# Editing an antibody against a Bacillales glutaredoxin family protein

The target was a glutaredoxin family protein from Bacillales: MENQKVEIYTTKTCPDCKAAKEFLSSHSISYIENDIEDDSKNMDNLIALTGKHIVPTIKFGDEVFIGFSINREKIESLLT

The starting antibody Fv, with heavy (H:) and light (L:) chains each numbered sequentially: VH: EVKLEESGGGLVQPGGSMKLSCAASGFPKLLKEIDWVRQSPEKGLEWVAEITRLGKHTAIHYAESVKGRFTVSRDDSKSSVYLQMNSLRAEDTGIYYCSGYDQSYWGQGTLVTVSA VL: QVVLTQSPGIMSASPGEKVTITCSASSSLSYMYWFQQKPGTSPKLWIYSTSKLASGVPARFRGSGSGTSYSLTISRMEAEDAATYYCQQESVTSLTFGGGTKLEIK

Here is the predicted structure of the unmutated complex.
Amino acid sequence: MENQKVEIYTTKTCPDCKAAKEFLSSHSISYIENDIEDDSKNMDNLIALTGKHIVPTIKFGDEVFIGFSINREKIESLLT
Amino acid sequence: EVKLEESGGGLVQPGGSMKLSCAASGFPKLLKEIDWVRQSPEKGLEWVAEITRLGKHTAIHYAESVKGRFTVSRDDSKSSVYLQMNSLRAEDTGIYYCSGYDQSYWGQGTLVTVSA
Amino acid sequence: QVVLTQSPGIMSASPGEKVTITCSASSSLSYMYWFQQKPGTSPKLWIYSTSKLASGVPARFRGSGSGTSYSLTISRMEAEDAATYYCQQESVTSLTFGGGTKLEIK
Repeated sequence: MENQKVEIYTTKTCPDCKAAKEFLSSHSISYIENDIEDDSKNMDNLIALTGKHIVPTIKFGDEVFIGFSINREKIESLLT
Repeated sequence: EVKLEESGGGLVQPGGSMKLSCAASGFPKLLKEIDWVRQSPEKGLEWVAEITRLGKHTAIHYAESVKGRFTVSRDDSKSSVYLQMNSLRAEDTGIYYCSGYDQSYWGQGTLVTVSA
Repeated sequence: QVVLTQSPGIMSASPGEKVTITCSASSSLSYMYWFQQKPGTSPKLWIYSTSKLASGVPARFRGSGSGTSYSLTISRMEAEDAATYYCQQESVTSLTFGGGTKLEIK
């Protein structure tokens, strides 16, 4: 896990985004936050990555998860 | 030229089966995520299914009205997505579109008529 | 499942009038899509992420809203704007459309 780049795509008022960031921080996981409201390049990159602009979207190396809470068990399994 | 093109529609009896194709061209990432959406006078626009490639995994979701009867699949070597429709009902009648890239691209649609 | 209720169902506007079409959601959403459709053609993405205009959409269009209340506004109606407009929401597992608003030119 420490050798994988972690990125999260977010908006400012997204409750699931807040939950995702709290989860990553509580596990001492460094991540790059890409706020799609702040920079249109972040929006373009998100659509290129998933074909949609759903937040949160979390990238763990080559693995991509659309939504945090719905994928929590799968994401936890990557940490083991 | 970037486009999506549906094919495979036609007339079918209730209880029958039909397979639709959605071919993508001109933009490699267009096939990253495809939605099937249908339209009828009675129901307007109605989402049917989606298929998304997420690294090595594929996420697939269906509208409740079609679960168990419809199956979406993809063939990247043919730049295509398919919708297999089984146990067809009259209420499945409509124009079927595929759309992709955050719904920026839509095909022209293919008509499916389910009638005795 | 999120239900989208568009209002009005049908409306007319004269050239130059301001037009507002609304879309109410049964639960709070993060963003809204809007589509324009003319007879005999497929839907076209018009507005995404609540307020971002799709490519080629005239600047007289505006999208706004948050939570359960969203709108599409045309600052000055033009004849080419006559069409049916659909709002649409998406979640991780599903999408739903509003019933549409038919906008006619007077």

Every structure and binding outcome here was computed, not measured.

## Step 1: H:E33G, H:T52I, H:G55P and L:T93E

H:E33 lay against the target's G51 and formed a salt bridge with K52 (target residues have no prefix). H:T52, H:G55 and L:T93 only grazed the surface. With these four edits, the binder was predicted to bind more tightly, and it became the running best.

Glycine gave up the salt bridge, but H:I52 settled against T50, K52 and I66, H:P55 met D62 and V64, and L:E93 reached I70. The added packing, much of it nonpolar, probably outweighed the loss.

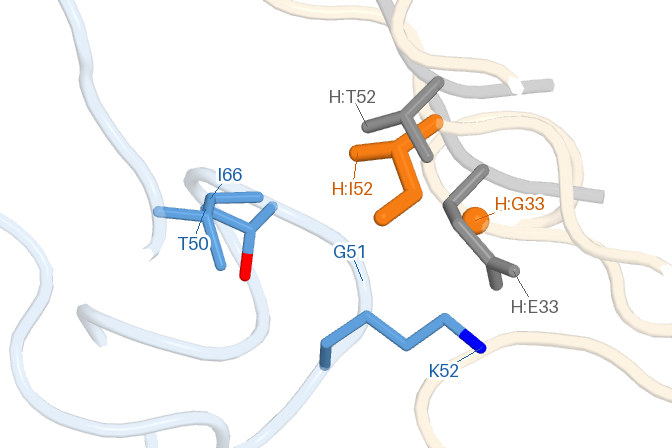
H:T52I and H:E33G near T50, G51, K52 and I66, with old side chains in gray, new ones in orange and target residues in blue. In every panel, a dashed line is a polar contact in that particular model; the text goes by what most predictions agree on, which may be fewer bonds.

## Step 2: H:D35N and H:D102V

H:D35 formed a salt bridge with K52. H:D102 touched I47, K52 and H53, and hydrogen-bonded to H53 and the G51 backbone. Think of this pair as a large downgrade to predicted binding.

Neutral H:N35 let go of K52, while H:V102 kept the packing but lost the hydrogen bonds. Removing acids beside a lysine was likely costly, and branched valine may have hindered the backbone's approach to G51.

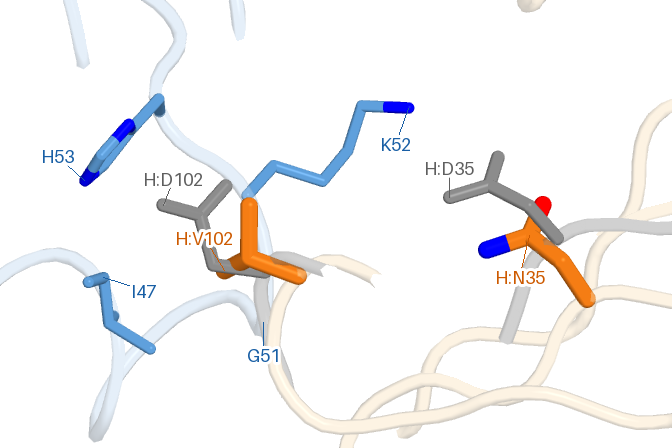
H:D102V and H:D35N beside I47, G51, K52 and H53.

## Step 3: H:Y101R and L:E93D

H:Y101 rested on I47, and L:E93 on I70. For these edits, binding was expected to fall sharply.

Both replacements merely brushed their isoleucines. Arginine probably made a poor substitute for an aromatic ring against a hydrophobic side chain, and aspartate may have been too short.

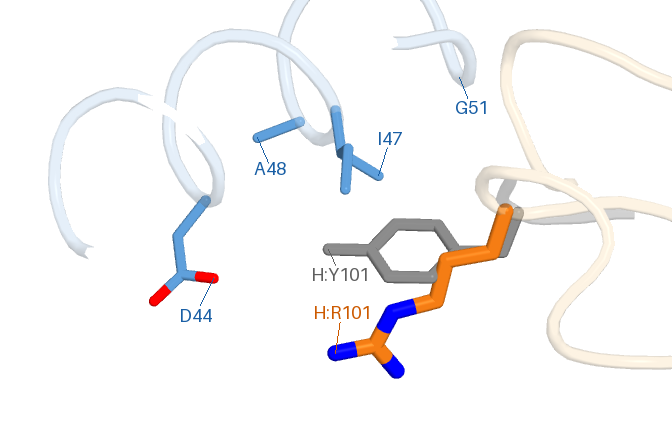
H:Y101R beside D44, I47, A48 and G51.

## Step 4: H:D35H and H:P55L

H:D35 paired with K52, while H:P55 sat against D62 and V64. Due to these edits, the modeled interaction was undermined.

Leucine added contacts with L49 and K59, but histidine lost the salt bridge, and H:I52 came away from its partners. As in step 2, losing the negative charge at H:35 was a plausible cause.

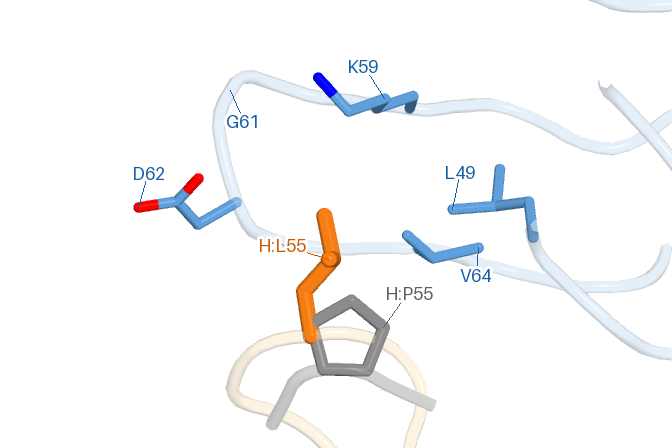
H:P55L among L49, K59, D62 and V64.

## Step 5: H:R53K, H:D102G and L:S30L

H:R53 skimmed L49, and L:S30 hydrogen-bonded to T11. H:D102 touched I47, K52 and H53, with hydrogen bonds to G51 and H53. With all three edits, the binder appeared to bind more tightly in the model and took over as the running best.

H:K53 stayed peripheral, L:L30 met C14, and L:Y31 gained a hydrogen bond to E37. Unlike valine, H:G102 preserved the backbone bond to G51, suggesting that this bond mattered more than the aspartate side chain.

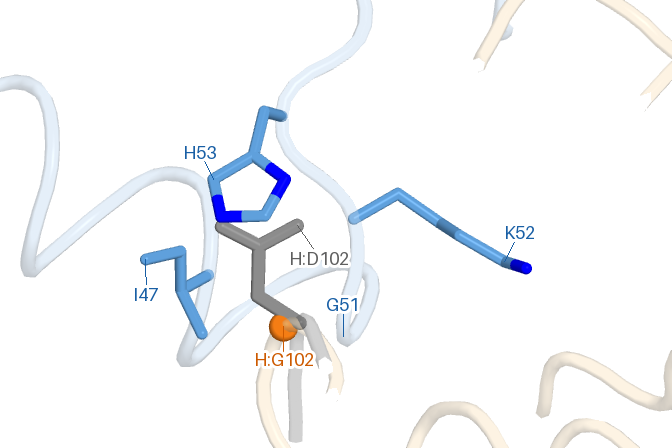
H:D102G beside I47, G51, K52 and H53.

## Step 6: H:Y101K and L:L30S

H:Y101 covered I47, and L:L30 touched C14. In the prediction, these edits amounted to a major downgrade to binding.

Lysine hardly reached I47, serine bonded to T11 again, and L:Y31 lost E37. The resemblance to step 3 hinted that a flexible, positive side chain was ill suited to H:101.

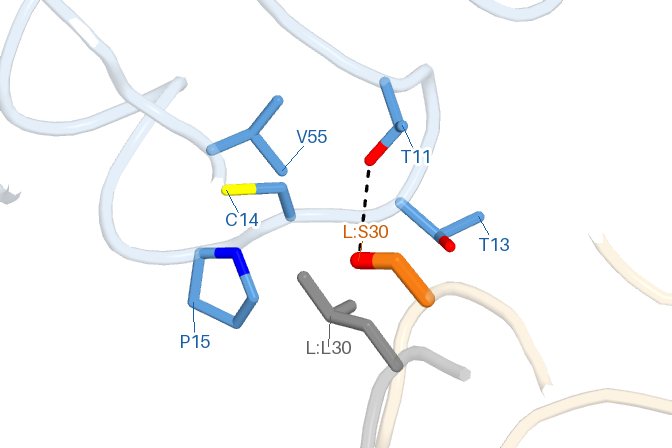
L:L30S near T11, T13, C14 and P15.

## Step 7: H:T58I and L:L30S

H:T58 had no lasting contact with the target, while L:L30 leaned on C14. For this pair, the model expected binding to fall.

H:I58 also stayed clear of the target, and serine still touched C14. The bond from L:Y31 to E37 disappeared, but others formed to H53, so the contacts did not readily explain the decline.

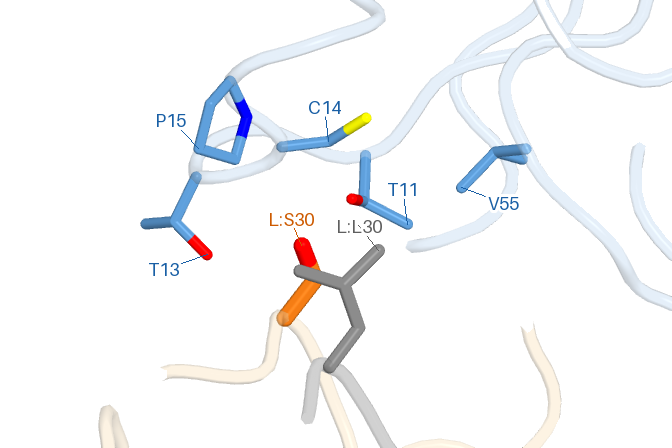
L:L30S with T11, C14, P15 and V55.

## Step 8: H:G33Y, L:Y31H and L:E90I

H:G33 lay just within reach of T50 and G51, and L:Y31 touched T11 and bonded to E37. L:E90 ran along K52, H53 and I54, hydrogen-bonding to H53. Due to these edits, the predicted interaction was severely undermined.

The binder could not be placed reliably, leaving its new contacts unknown. Tyrosine may have crowded the space at H:33, and isoleucine could not have supplied glutamate's side-chain hydrogen bonds.

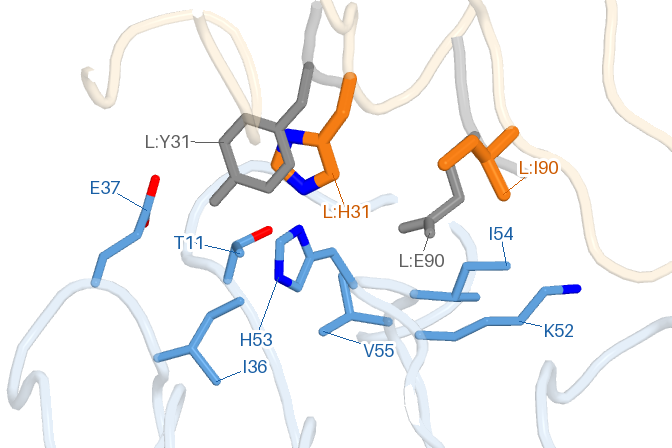
L:E90I and L:Y31H with T11, E37, K52, H53 and I54.

## Step 9: H:Y101K, L:L30S and L:S91D

H:Y101 contacted I47, L:L30 contacted C14, and L:S91 grazed I54. With these edits, the binder was predicted to bind far less tightly.

L:D91 bonded to K52 through its backbone, but L:S30 lost steady contact and the H:D35 salt bridge broke. H:K101 sat close to K52, where repulsion between the lysines may have compounded the loss of the ring.

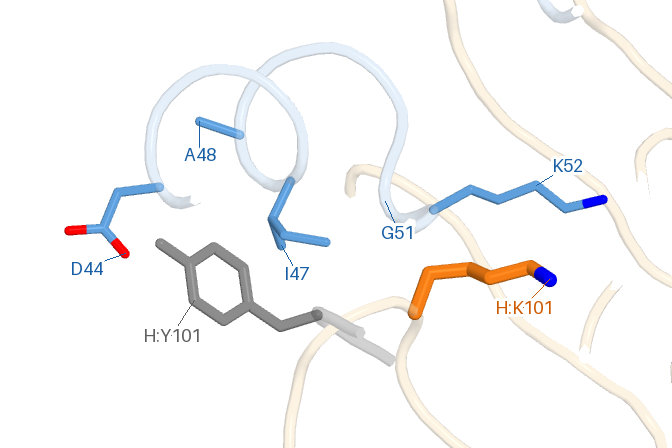
H:Y101K near D44, I47, G51 and K52.

## Step 10: L:L30I, L:Y33L and L:L95D

L:L30 sat on C14 and L:Y33 on H53, while L:L95 scarcely reached K52. Think of this set as roughly neutral for predicted binding. It was not carried forward.

The two aliphatic replacements kept their predecessors' partners, and L:D95 added a salt bridge to K52. That lysine already had acidic partners, so another may have offered little, or the other edits may have offset a gain.

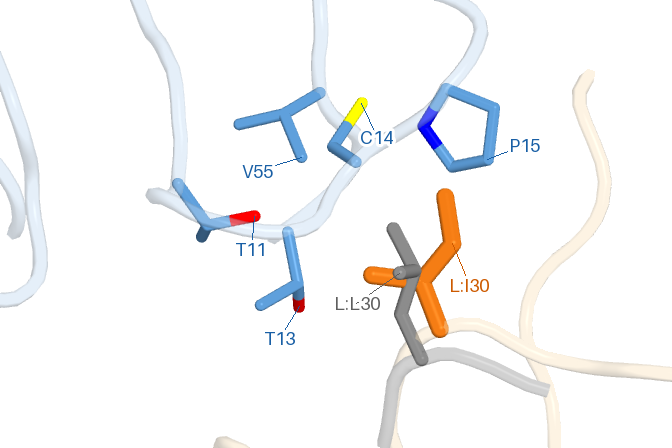
L:L30I near T11, T13, C14 and P15.

## Step 11: H:I52D, H:L54Y, L:E90Y and L:V92Y

H:I52 and H:L54 together covered T50, K52, V64 and I66. L:E90 lay along K52, H53 and I54, and L:V92 touched I66 and I70. For these edits, the model expected binding to drop steeply.

No trustworthy arrangement of the complex emerged. A charge against the hydrophobic patch, three bulky rings and the loss of L:E90 could each have contributed.

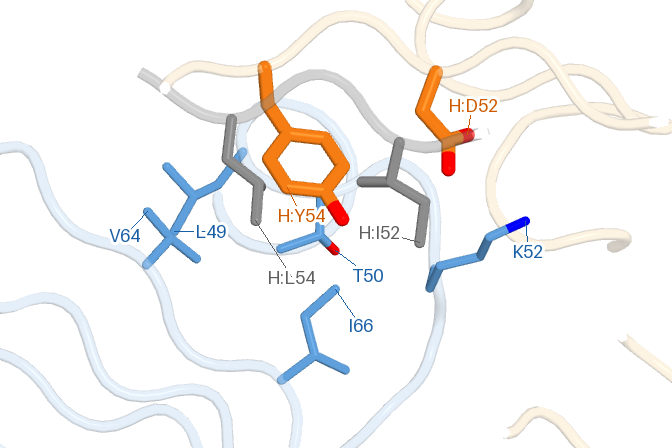
H:L54Y and H:I52D with T50, K52, V64 and I66.

## Step 12: H:G33A, H:Y101H and L:E90D

H:G33 brushed T50 and G51, H:Y101 rested on I47, and L:E90 hydrogen-bonded to H53. Due to these edits, the computed interaction was greatly weakened.

Alanine pressed against G51 and K52, while H:I52 lost T50. Histidine still touched I47, and aspartate formed a salt bridge with K52 but dropped the H53 hydrogen bonds. Contacts largely survived, so the trouble may have lain in subtler changes of fit.

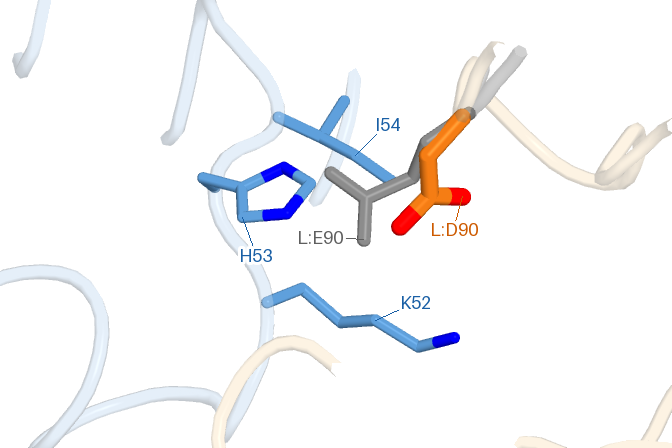
L:E90D beside K52, H53 and I54.

## Step 13: L:L30S and L:S91D

L:L30 lay against C14, and L:S91 made glancing contact with I54. With this pair, the modeled binder appeared to hold the target much less tightly.

Serine turned to T11, L:D91 remained marginal, and L:Y31 traded its E37 bond for one to the H53 backbone. These shifts hardly accounted for so large a drop. Placing another acid next to L:E90 may have been unfavorable, here and in step 9.

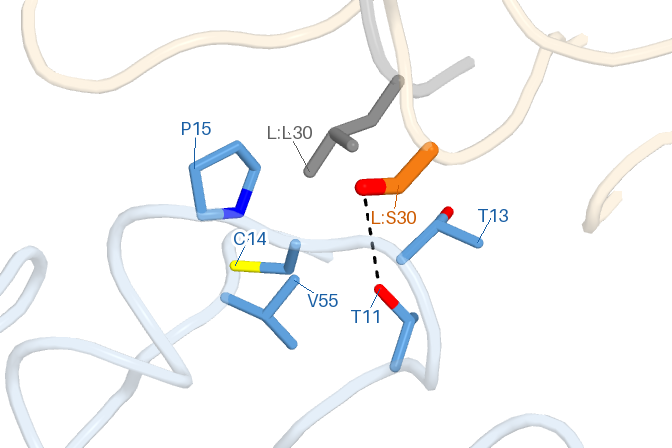
L:L30S beside T11, T13, C14 and V55.

## Step 14: L:L30S and L:M32F

L:L30 touched C14, whereas L:M32 had no stable target contact. Think of these edits as an upgrade to predicted binding. The design became the running best.

L:S30 kept C14 and bonded through its backbone to T11, the L:L29 backbone bonded to T13, and L:Y31 met I36. L:F32 stayed off the target. Since the other combinations containing L:L30S had fared worse, phenylalanine may have helped by reshaping the loop from behind, though it was never tested alone.

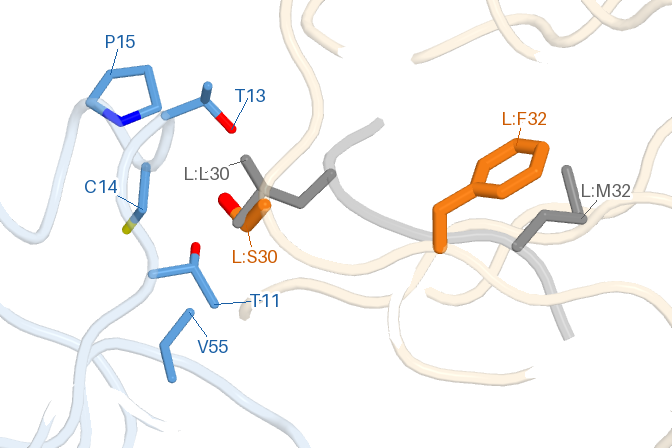
L:L30S and L:M32F with T11, T13, C14 and P15.

## Step 15: H:G33A, H:I34L, L:S30A and L:Y31D

H:G33 and H:I34 both skirted K52. L:S30 engaged T11 and C14, and L:Y31 lay against I36 and H53. For this set, binding was expected to fall substantially.

L:A30 retained serine's contacts and H:L34 had no steady partner, but L:D31 lost the ring's packing. H:A33 again met G51 and K52 as H:I52 left T50. The missing ring and crowding at H:33 were the likeliest causes.

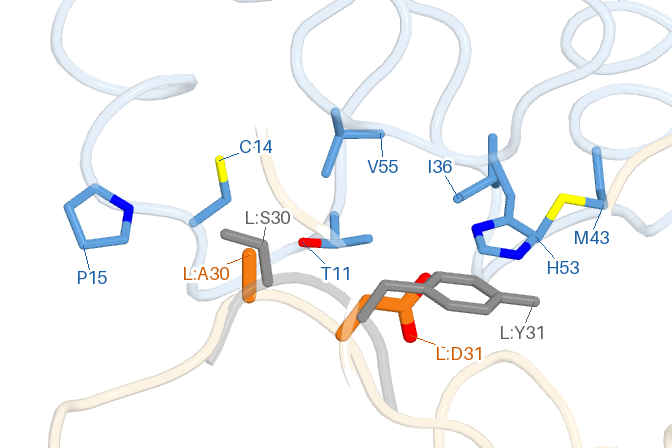
L:S30A and L:Y31D near T11, C14, I36 and H53.

## Step 16: H:K32L, H:G33Q and L:E90T

H:K32 stretched along L49, T50 and G51, with H:G33 lightly touching the target beside it. L:E90 now formed a salt bridge with K52 and contacted H53 and I54. Due to these edits, the predicted interaction was badly undermined.

Leucine still covered L49 and T50, but threonine retained only I54. Glutamine moved against G51 and K52, and H:D35 also lost its salt bridge. Separating K52 from its acidic partners probably did much of the damage.

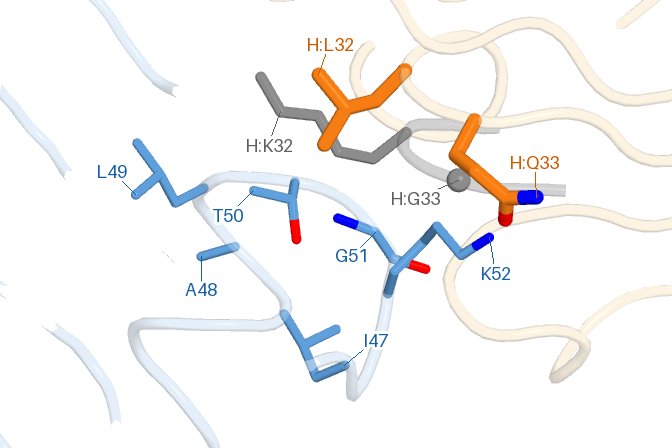
H:K32L and H:G33Q beside A48, L49, T50, G51 and K52.

## The final design

The best design came from step 14, and its predicted binding was far better than the starting antibody's. It carried H:E33G, H:T52I, H:R53K, H:G55P, H:D102G, L:M32F and L:T93E, with L:30 back at serine, and its interface was modeled with confidence.

Final sequence: VH: EVKLEESGGGLVQPGGSMKLSCAASGFPKLLKGIDWVRQSPEKGLEWVAEIIKLPKHTAIHYAESVKGRFTVSRDDSKSSVYLQMNSLRAEDTGIYYCSGYGQSYWGQGTLVTVSA VL: QVVLTQSPGIMSASPGEKVTITCSASSSLSYFYWFQQKPGTSPKLWIYSTSKLASGVPARFRGSGSGTSYSLTISRMEAEDAATYYCQQESVESLTFGGGTKLEIK

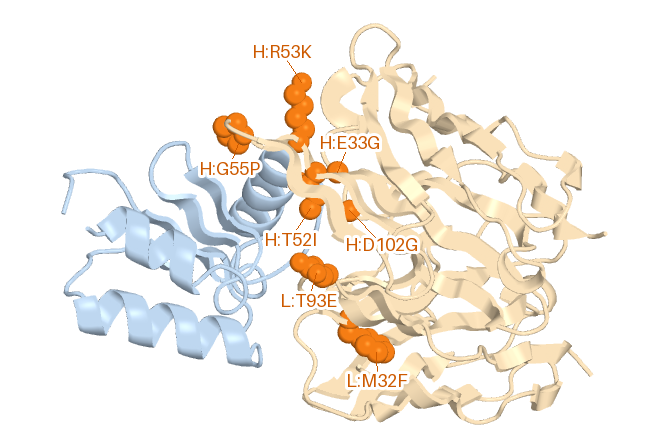
The final complex, with the target in pale blue, the binder in pale orange and side chains that differ from the start as orange spheres.

## What this target wants

The predictions favored a binder that surrounded K52 with acids at H:D35, H:E50 and L:E90. They also favored nonpolar packing, with H:I52, H:L54, H:P55 and L:V92 around V64 and I66, and tyrosines at H:101 against I47 and at L:31 against I36 and H53. Small residues suited the close approaches: glycine at H:33, glycine at H:102 with its backbone bonded to G51, and serine at L:30 beside T11 and C14 when accompanied by L:F32.

Because the edits came in groups, each preference remained an inference. The predictions argued against removing the acid at H:35, replacing L:E90 even with aspartate, enlarging H:G33, or adding an acid at H:52 or L:91. They also disfavored giving up either H:Y101 or L:Y31, as every design that did so fared much worse.